An arginine on one of the target's helices offers a binder both a positive charge and a long hydrocarbon stem. Around it lie a helical surface rich in leucine and a loop near the end of the chain. The target is a DUF1318 domain-containing protein from Sphingomicrobium, possibly a single domain of it, and the binder is a nanobody. Nothing here rests on binding measurements: every structure and outcome is computed.

Target: MIGALFLLAAQSATPAGLVGEAIAKGQVGERYDGYLDFVATPEDALRRAVRDINIRRRLLYGQLAERRSVAPREVGITAGCNLMARTPEKGWYQLPEGWQRRAPGQPVALPDYCGAVAGGAR

Starting nanobody: QVQLVESGGALVQPGGSLRLSCAASGFDLVLNDMRWYRQAPGKEREWVAGMKALSLSTSYEDSVKGRFTISRDDARNTVYLQMNSLKPEDTAVYYCNVYYGRDYWGQGTQVTVSS

Backbone model:
């Protein structure tokens, strides 16, 4: 029984799965500029998973920025609007003013500049 | 301008497979949540599958789990729905969808599963 639990945890601990669990637990949140950050001090595996995702995001934002002739920061902020909007109820997202928590039963309170690009329900 | 164009719908026999495509323009689909819906004759449009931005997760309506797979090709700015083990109940017009300030829909592609 204990051995089976360890095997299941190890097989399900992909970087994306690990980060998804951390977001659901309120340990990780989306920043307004399109990068993940830690609400609470992470274990090493989570720290590495988030770092690797952020590296890949930085590369993607640079590529998209070049195609659009805009700064990578503008692409990151656009992505951030959509990513913050998916914060689960009671989850955390980060604005320049600091960490915010999504109130149960309410949508994420996105900045006004997100109106044109903010993600919708469903 | 945002545009979605579905293709790949066809007539297939029960148990067959089909791959739908949704080509996107006017936005980068990798940065947005992409969804597949379907509408059978006389029924409301229903959600089928979704892929969150940056492939953070995929999700499926219960009746298609294990048979349908959503995926994407970032170079082509295209999202796919691989449909296996098709059933007559899967007969519908299939639509892709993105929310980009408002909901955008494609024109739909007809899937018909019949002997």
């Amino acid at each position: 029984m204990i051995g089976a639990l360890f095997l299941l945890a190890a097989q399900s601990a992909t970087p994306a799965g690990l980060v998804g669990e951390a977001i659901a637990k309120g340990q990780v949140g989306e920043r307004y500029d399109g990068y993940l950050d830690f609400v609470a001090t992470p274990e090493d595996a989570l720290r590495r998973a988030v770092r690797d995702i952020n590296i890949r995001r930085r590369l993607l934002y640079g590529q998209l920025a070049e195609r659009r002739s805009v700064a990578p920061r503008e692409v990151g902020i656009t992505a951030g609007c959509n990513l913050m909007a998916r914060t689960p109820e009671k989850g955390w997202y980060q604005l320049p003013e600091g960490w915010q928590r999504r109130a149960p039963g309410q949508p994420v309170a996105l900045p006004d500049y997100c109106g044109a690009v903010a993600g919708g329900a469903r | 301008q945002v545009q979605l164009v579905e293709s790949g719908g066809a007539l297939v026999q029960p148990g067959g497979s089909l791959r739908l495509s949704c080509a996107a323009s006017g936005f980068d689909l990798v940065l947005n949540d992409m969804r597949w819906y379907r509408q059978a004759p006389g029924k409301e449009r229903e959600w089928v599958a979704g892929m969150k931005a940056l492939s953070l997760s995929t999700s499926y309506e219960d009746s298609v789990k294990g048979r349908f797979t959503i995926s994407r090709d970032d170079a082509r700015n295209t999202v796919y729905l691989q449909m296996n083990s098709l059933k007559p109940e899967d007969t519908a017009v299939y639509y892709c969808n993105v929310y980009y300030g408002r909901d955008y829909w494609g024109q739909g592609t007809q899937v018909t599963v019949s002997s």

Numbering runs sequentially along each chain, not by an antibody scheme. Each round mutates the incumbent, the best design so far, and is judged against it. Mutations always belong to the binder. The first incumbent is the starting nanobody, which has no reliably modelled position on the target.

What does N32Q, in CDR1, do to the starting design?

Prediction: The mutation is expected to help. The nanobody now takes up a defined position, with Q32 hydrogen bonding to the target's N82. Glutamine carries the same amide as asparagine one carbon farther out, and that reach may bring the partner within range. N32Q is carried forward.

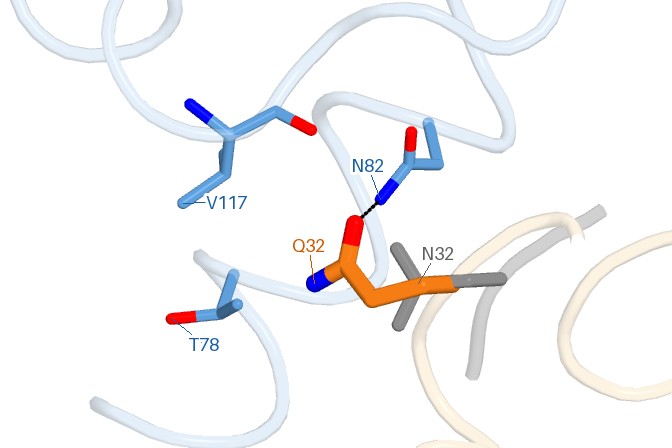
N32Q near target T78, N82 and V117, with the old side chain gray, the new one orange and target residues blue. In every panel, a dashed line is a polar contact in that particular model; a bond that most other predictions lack is treated as absent in the text.

How does the incumbent respond to L54V in CDR2?

Prediction: This variant is expected to be a weaker binder. L54 rests against the target's Y61, A79 and L83, a nonpolar patch, whereas the valine variant cannot be placed with confidence. The shorter side chain may give up contact that the design needs at this stage. Leucine stays.

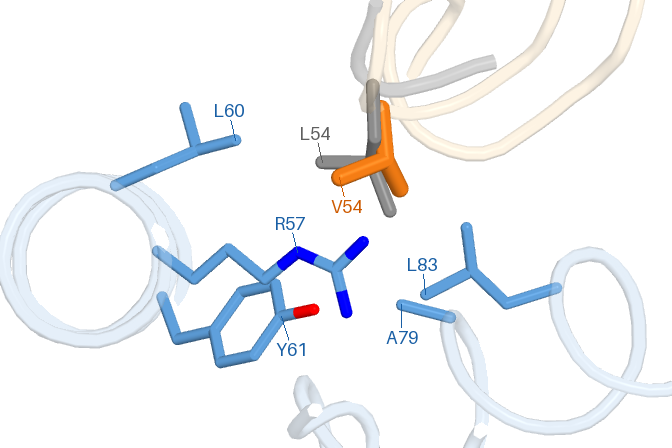
L54V with target R57, L60, Y61, A79 and L83.

What follows from L31Y+K52E+Y99H+G101I, spanning all three CDRs?

Prediction: The set is predicted to be strongly deleterious, and no dependable binding geometry remains. In the incumbent, L31 lies against target L64 and V75, and its backbone hydrogen bonds to N82. K52 leans on target R86, Y99 meets A118 and G119, and G101 makes a backbone-to-backbone hydrogen bond with A116. Extra bulk at 31 or 101 could disturb these fits, but blame cannot be assigned to one mutation. The set is dropped.

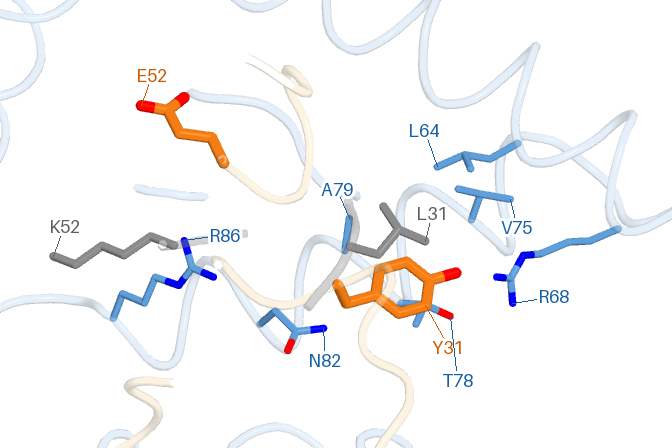
L31Y and K52E with target L64, V75, N82, R86 and nearby residues.

What happens with D33Y+K52E, in CDR1 and CDR2?

Prediction: A stronger binder is expected. D33 gives up its salt bridge to target R86, and Y33 instead lies against R86 and R122. E52 takes over the salt bridge, replacing a lysine that put like charges side by side. The binder's A53 trades a backbone hydrogen bond to R86 for contact with L83, while L54 leaves A79 and L83 for R57. Moving the negative charge plausibly frees position 33 for a ring, though this round cannot separate the two effects. Both mutations are kept.

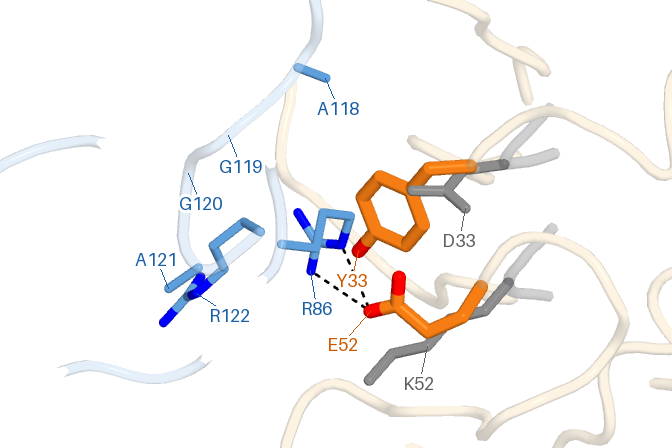
D33Y and K52E with target R86 and the loop from A118 to R122.

How does Y33Q+Y99A, in CDR1 and CDR3, compare?

Prediction: The pair is expected to hurt. Q33 touches target A118 instead of R86 and R122, and A99 keeps V117 and A118 but loses A116. Elsewhere, the binder's Y37 gains a hydrogen bond to the R122 backbone and L54 regains L83, but the V30, A53 and L54 contacts with target L60, L83 and Y61, respectively, disappear. Removing two large side chains probably leaves too little surface against the target. Neither mutation is retained.

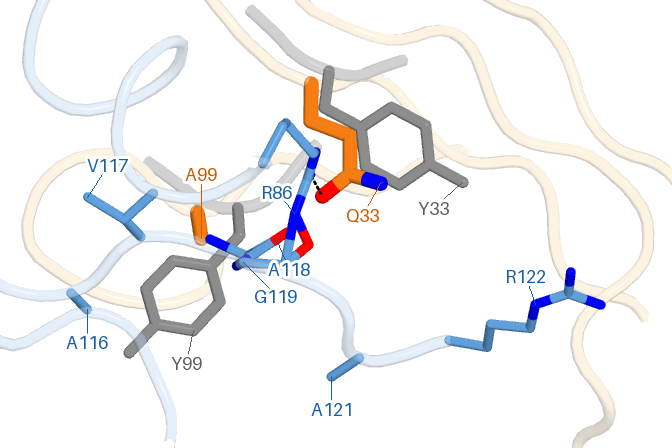
Y33Q and Y99A with target R86, A116, V117, A118 and R122.

What is the effect of G101R in CDR3?

Prediction: It is predicted to be neutral. Glycine and arginine alike only graze the target's A116, so the added side chain appears to find no useful partner. The incumbent keeps G101.

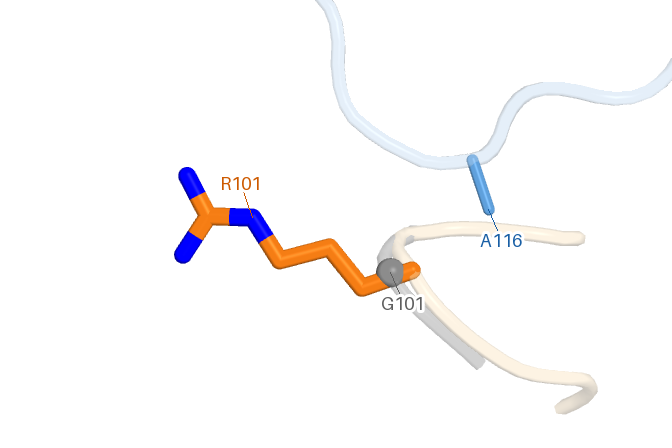
G101R beside target A116.

What does Y99R, also in CDR3, bring?

Prediction: The mutation is predicted to be beneficial. R99 lies along target A116, V117 and A118, as the tyrosine did, and its long stem suits these small nonpolar residues. The binder's L31 also gains contact with T78, and Y33 with A118. No salt bridge appears, so the benefit may come from a flexible side chain letting the interface settle more closely. Y99R joins the incumbent.

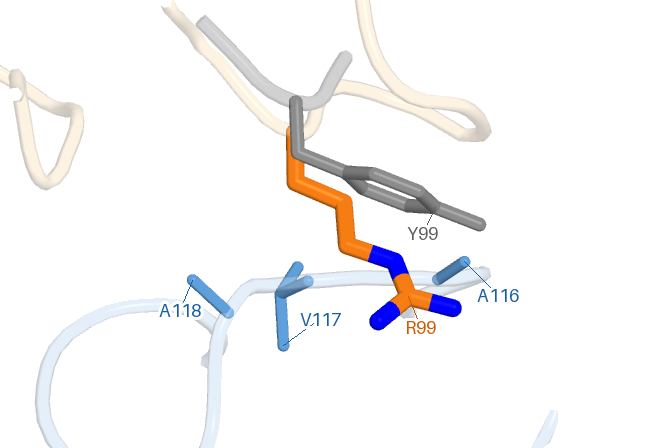
Y99R with target A116, V117 and A118.

How does L31F in CDR1 fare?

Prediction: A much weaker binder is expected. L31 nestles among target Y61, L64, V75 and T78, with its backbone bonded to N82. F31 instead meets T78, A79 and N82, and its backbone bonds to R86 as the nanobody shifts. Binder L54 picks up L60, but Y33 loses A118 and R122, and R35 loses its hydrogen bond to the R122 backbone. The rigid ring seems not to fit the space that leucine fills. L31 remains.

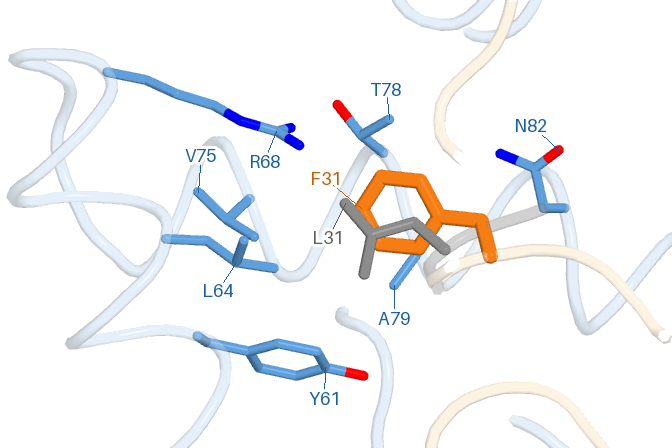
L31F with target Y61, L64, V75, T78, A79 and N82.

What about L31D at the same position?

Prediction: This is expected to hurt badly. D31 keeps the backbone bond to target N82, touches A79 and forms a salt bridge with R68, while binder D28 and V30 gain contact with R68 and L64, respectively. However, leucine's contacts with Y61, L64, V75 and T78 are gone. A new charge pair apparently cannot repay the loss of nonpolar filling, and the mutation is discarded.

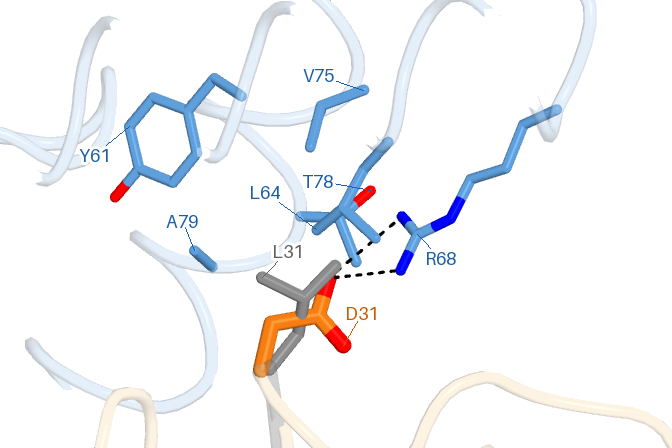
L31D with target Y61, L64, R68, V75, T78 and A79.

What comes of F27M+D28L+V30P+Y100R, in CDR1 and CDR3?

Prediction: The combination is predicted to be highly deleterious, leaving the nanobody without a reliable placement. Beforehand, D28 touches target L64 and forms a salt bridge with R68, V30 rests on L60, and F27 and Y100 merely brush R68 and A116, respectively. Losing the acid or constraining CDR1 with proline could each matter, but neither is tested alone. The incumbent stands.

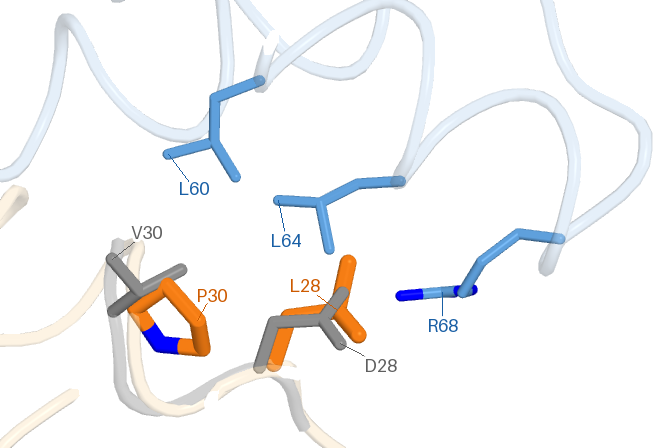
D28L and V30P with target L60, L64 and R68.

What if Y33D restores the original CDR1 residue?

Prediction: The reversion is expected to bind far more weakly. Y33 lies against target R86, A118 and R122, whereas D33 forms a salt bridge with R86 and contacts G120, hydrogen bonding to its backbone. Binder R35 gains contact with A121 and R122, and D28 with R68, but L31 loses T78 and A53 loses L83. With E52 already serving R86, a ring spanning helix and loop seems worth more than a second acid. Y33 stays.

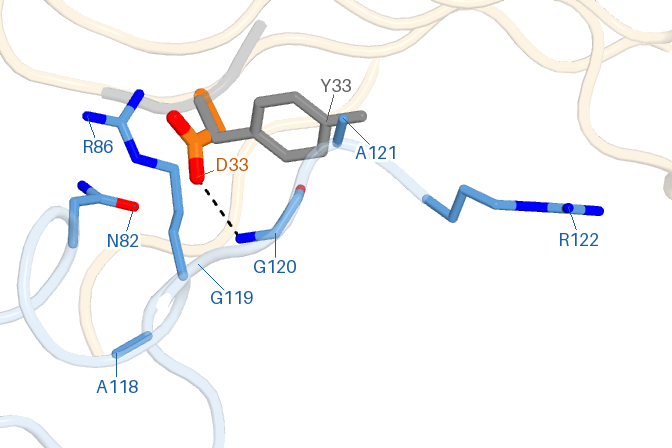
Y33D with target R86, A118, G120, A121 and R122.

How does Q32E in CDR1 affect the design?

Prediction: It is predicted to be deleterious. E32 hydrogen bonds to target N82 just as Q32 does, and binder R35 gains contact with R122, so the contacts do not explain the decline. One possibility is the cost of partly burying a charge beside a neutral partner. Glutamine is retained.

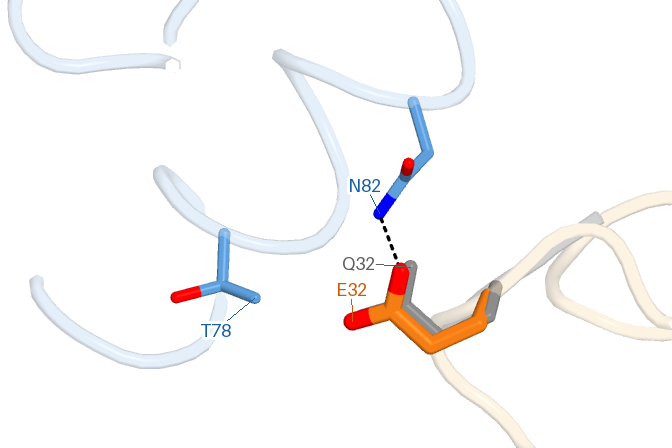
Q32E with target T78 and N82.

What does F27L do in CDR1?

Prediction: Little or no change is expected. Both side chains make only glancing contact with target R68, suggesting that this position lies at the edge of the interface. F27 stays in the incumbent.

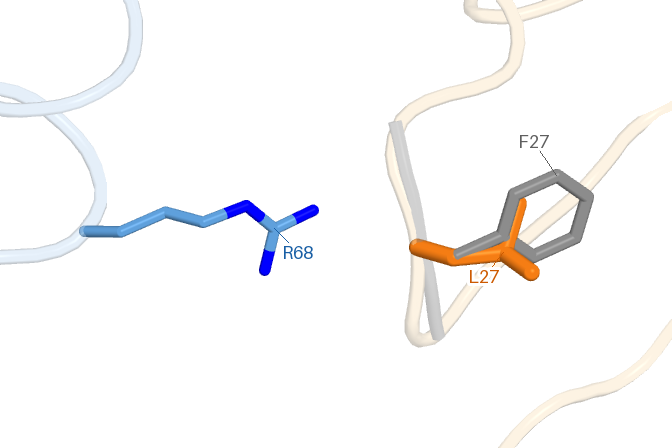
F27L beside target R68.

How does the CDR1 pair D28Y+L31W perform?

Prediction: It is expected to hurt severely, and the complex can no longer be modelled with confidence. The pair removes both D28, which touches target L64 and pairs with R68, and L31, which sits among Y61, L64, V75 and T78. An oversized tryptophan would fit the earlier result with phenylalanine, though the lost salt bridge may also contribute. Both mutations are dropped.

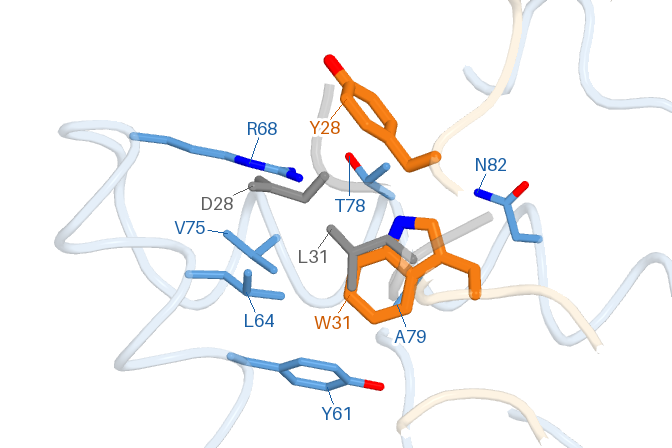
L31W and D28Y with target Y61, L64, R68, V75, T78 and N82.

What results from F27V+V30I+L54V+Y100S, across all three CDRs?

Prediction: Together they are predicted to be beneficial. V27 has no consistent target contact, I30 keeps valine's contact with target L60, and S100 skims A116 as tyrosine did. V54 touches R57 and L83, where leucine touched R57 and Y61. Binder Q32 loses its hydrogen bond to N82. The contacts reveal no clear source of the gain. L54V was unfavorable alone in an earlier design, so either its effect depends on context or the other mutations outweigh it. All four are carried forward.

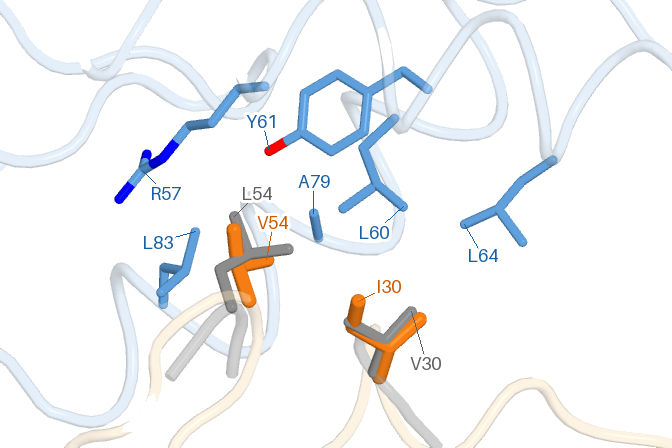
L54V and V30I with target R57, L60, Y61, L64, A79 and L83.

What is the outcome of E52D in CDR2?

Prediction: The variant is expected to be a much weaker binder. D52 preserves both the contact and the salt bridge with target R86. However, binder Y33 loses a hydrogen bond to R86 and bonds to the A121 backbone instead. The shorter acid may hold the arginine in a position that suits the tyrosine less well. E52 is kept.

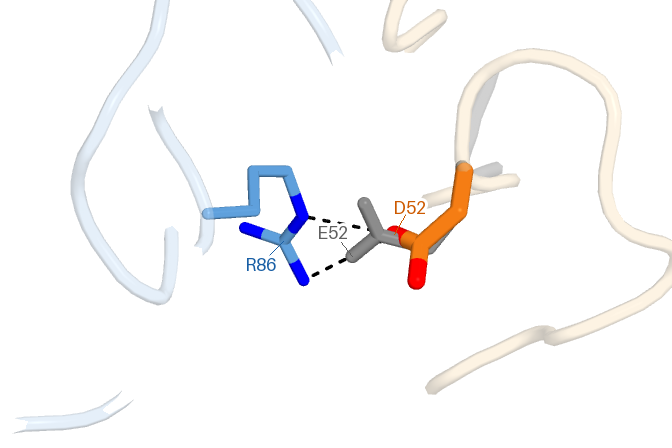
E52D with target R86.

How does V54T in CDR2 compare?

Prediction: The effect is predicted to be neutral. T54 touches target L60 and Y61 in place of R57 and L83, and binder L31 gains contact with Y61. Threonine resembles valine in shape, and the exchanged contacts appear to balance. V54 remains.

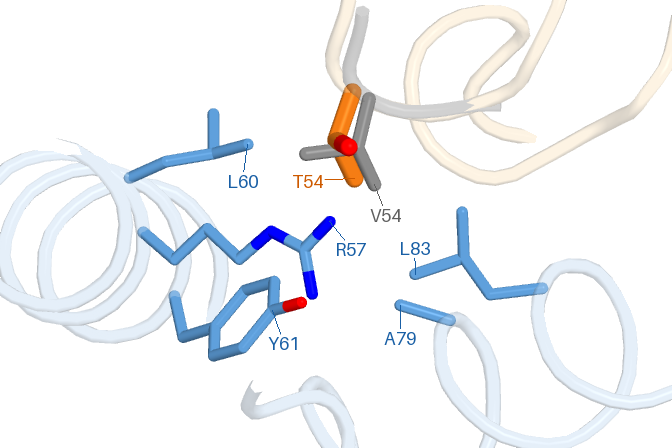
V54T with target R57, L60, Y61, A79 and L83.

The best design overall carries F27V+V30I+N32Q+D33Y+K52E+L54V+Y99R+Y100S. Its interface is modelled with confidence, and it is predicted to be a far stronger binder than the start.

Final nanobody: QVQLVESGGALVQPGGSLRLSCAASGVDLILQYMRWYRQAPGKEREWVAGMEAVSLSTSYEDSVKGRFTISRDDARNTVYLQMNSLKPEDTAVYYCNVRSGRDYWGQGTQVTVSS

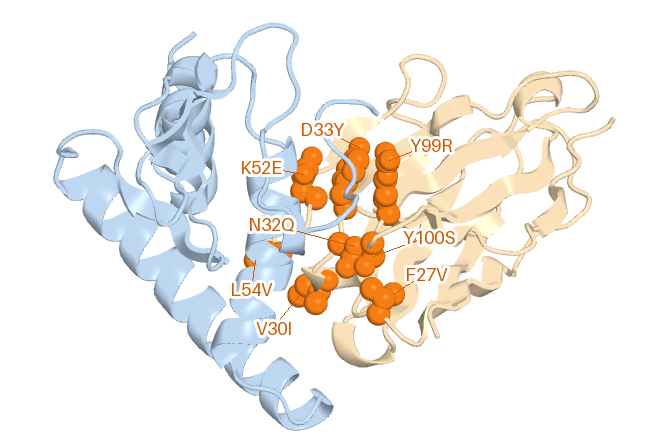
The final complex, with the target pale blue, the binder pale orange and side chains that differ from the start as orange spheres.

What, then, does this target want from a binder? The predictions favor glutamate at binder position 52 and tyrosine at 33, which engage target R86 together, with the ring also reaching A118 and R122. They favor leucine at 31, fitted against target L64, V75, T78 and A79, with its backbone bonded to N82. Arginine at 99 suits the target loop from A116 to A118, and neutral glutamine is preferred at 32, although its hydrogen bond does not persist.

Supporting contacts, less directly tested, pair binder D28 with target R68, I30 with L60, A53 with L83, R35 and W47 with R122, and the G101 backbone with A116. Positions 27 and 101 tolerate the single substitutions tried, and 54 accepts valine or threonine in the final setting. The predictions argue against an aromatic ring or aspartate at 31, an acid at 32, and aspartate at 33 or 52. On this surface, a salt bridge does not appear to make up for a side chain of the wrong length or shape.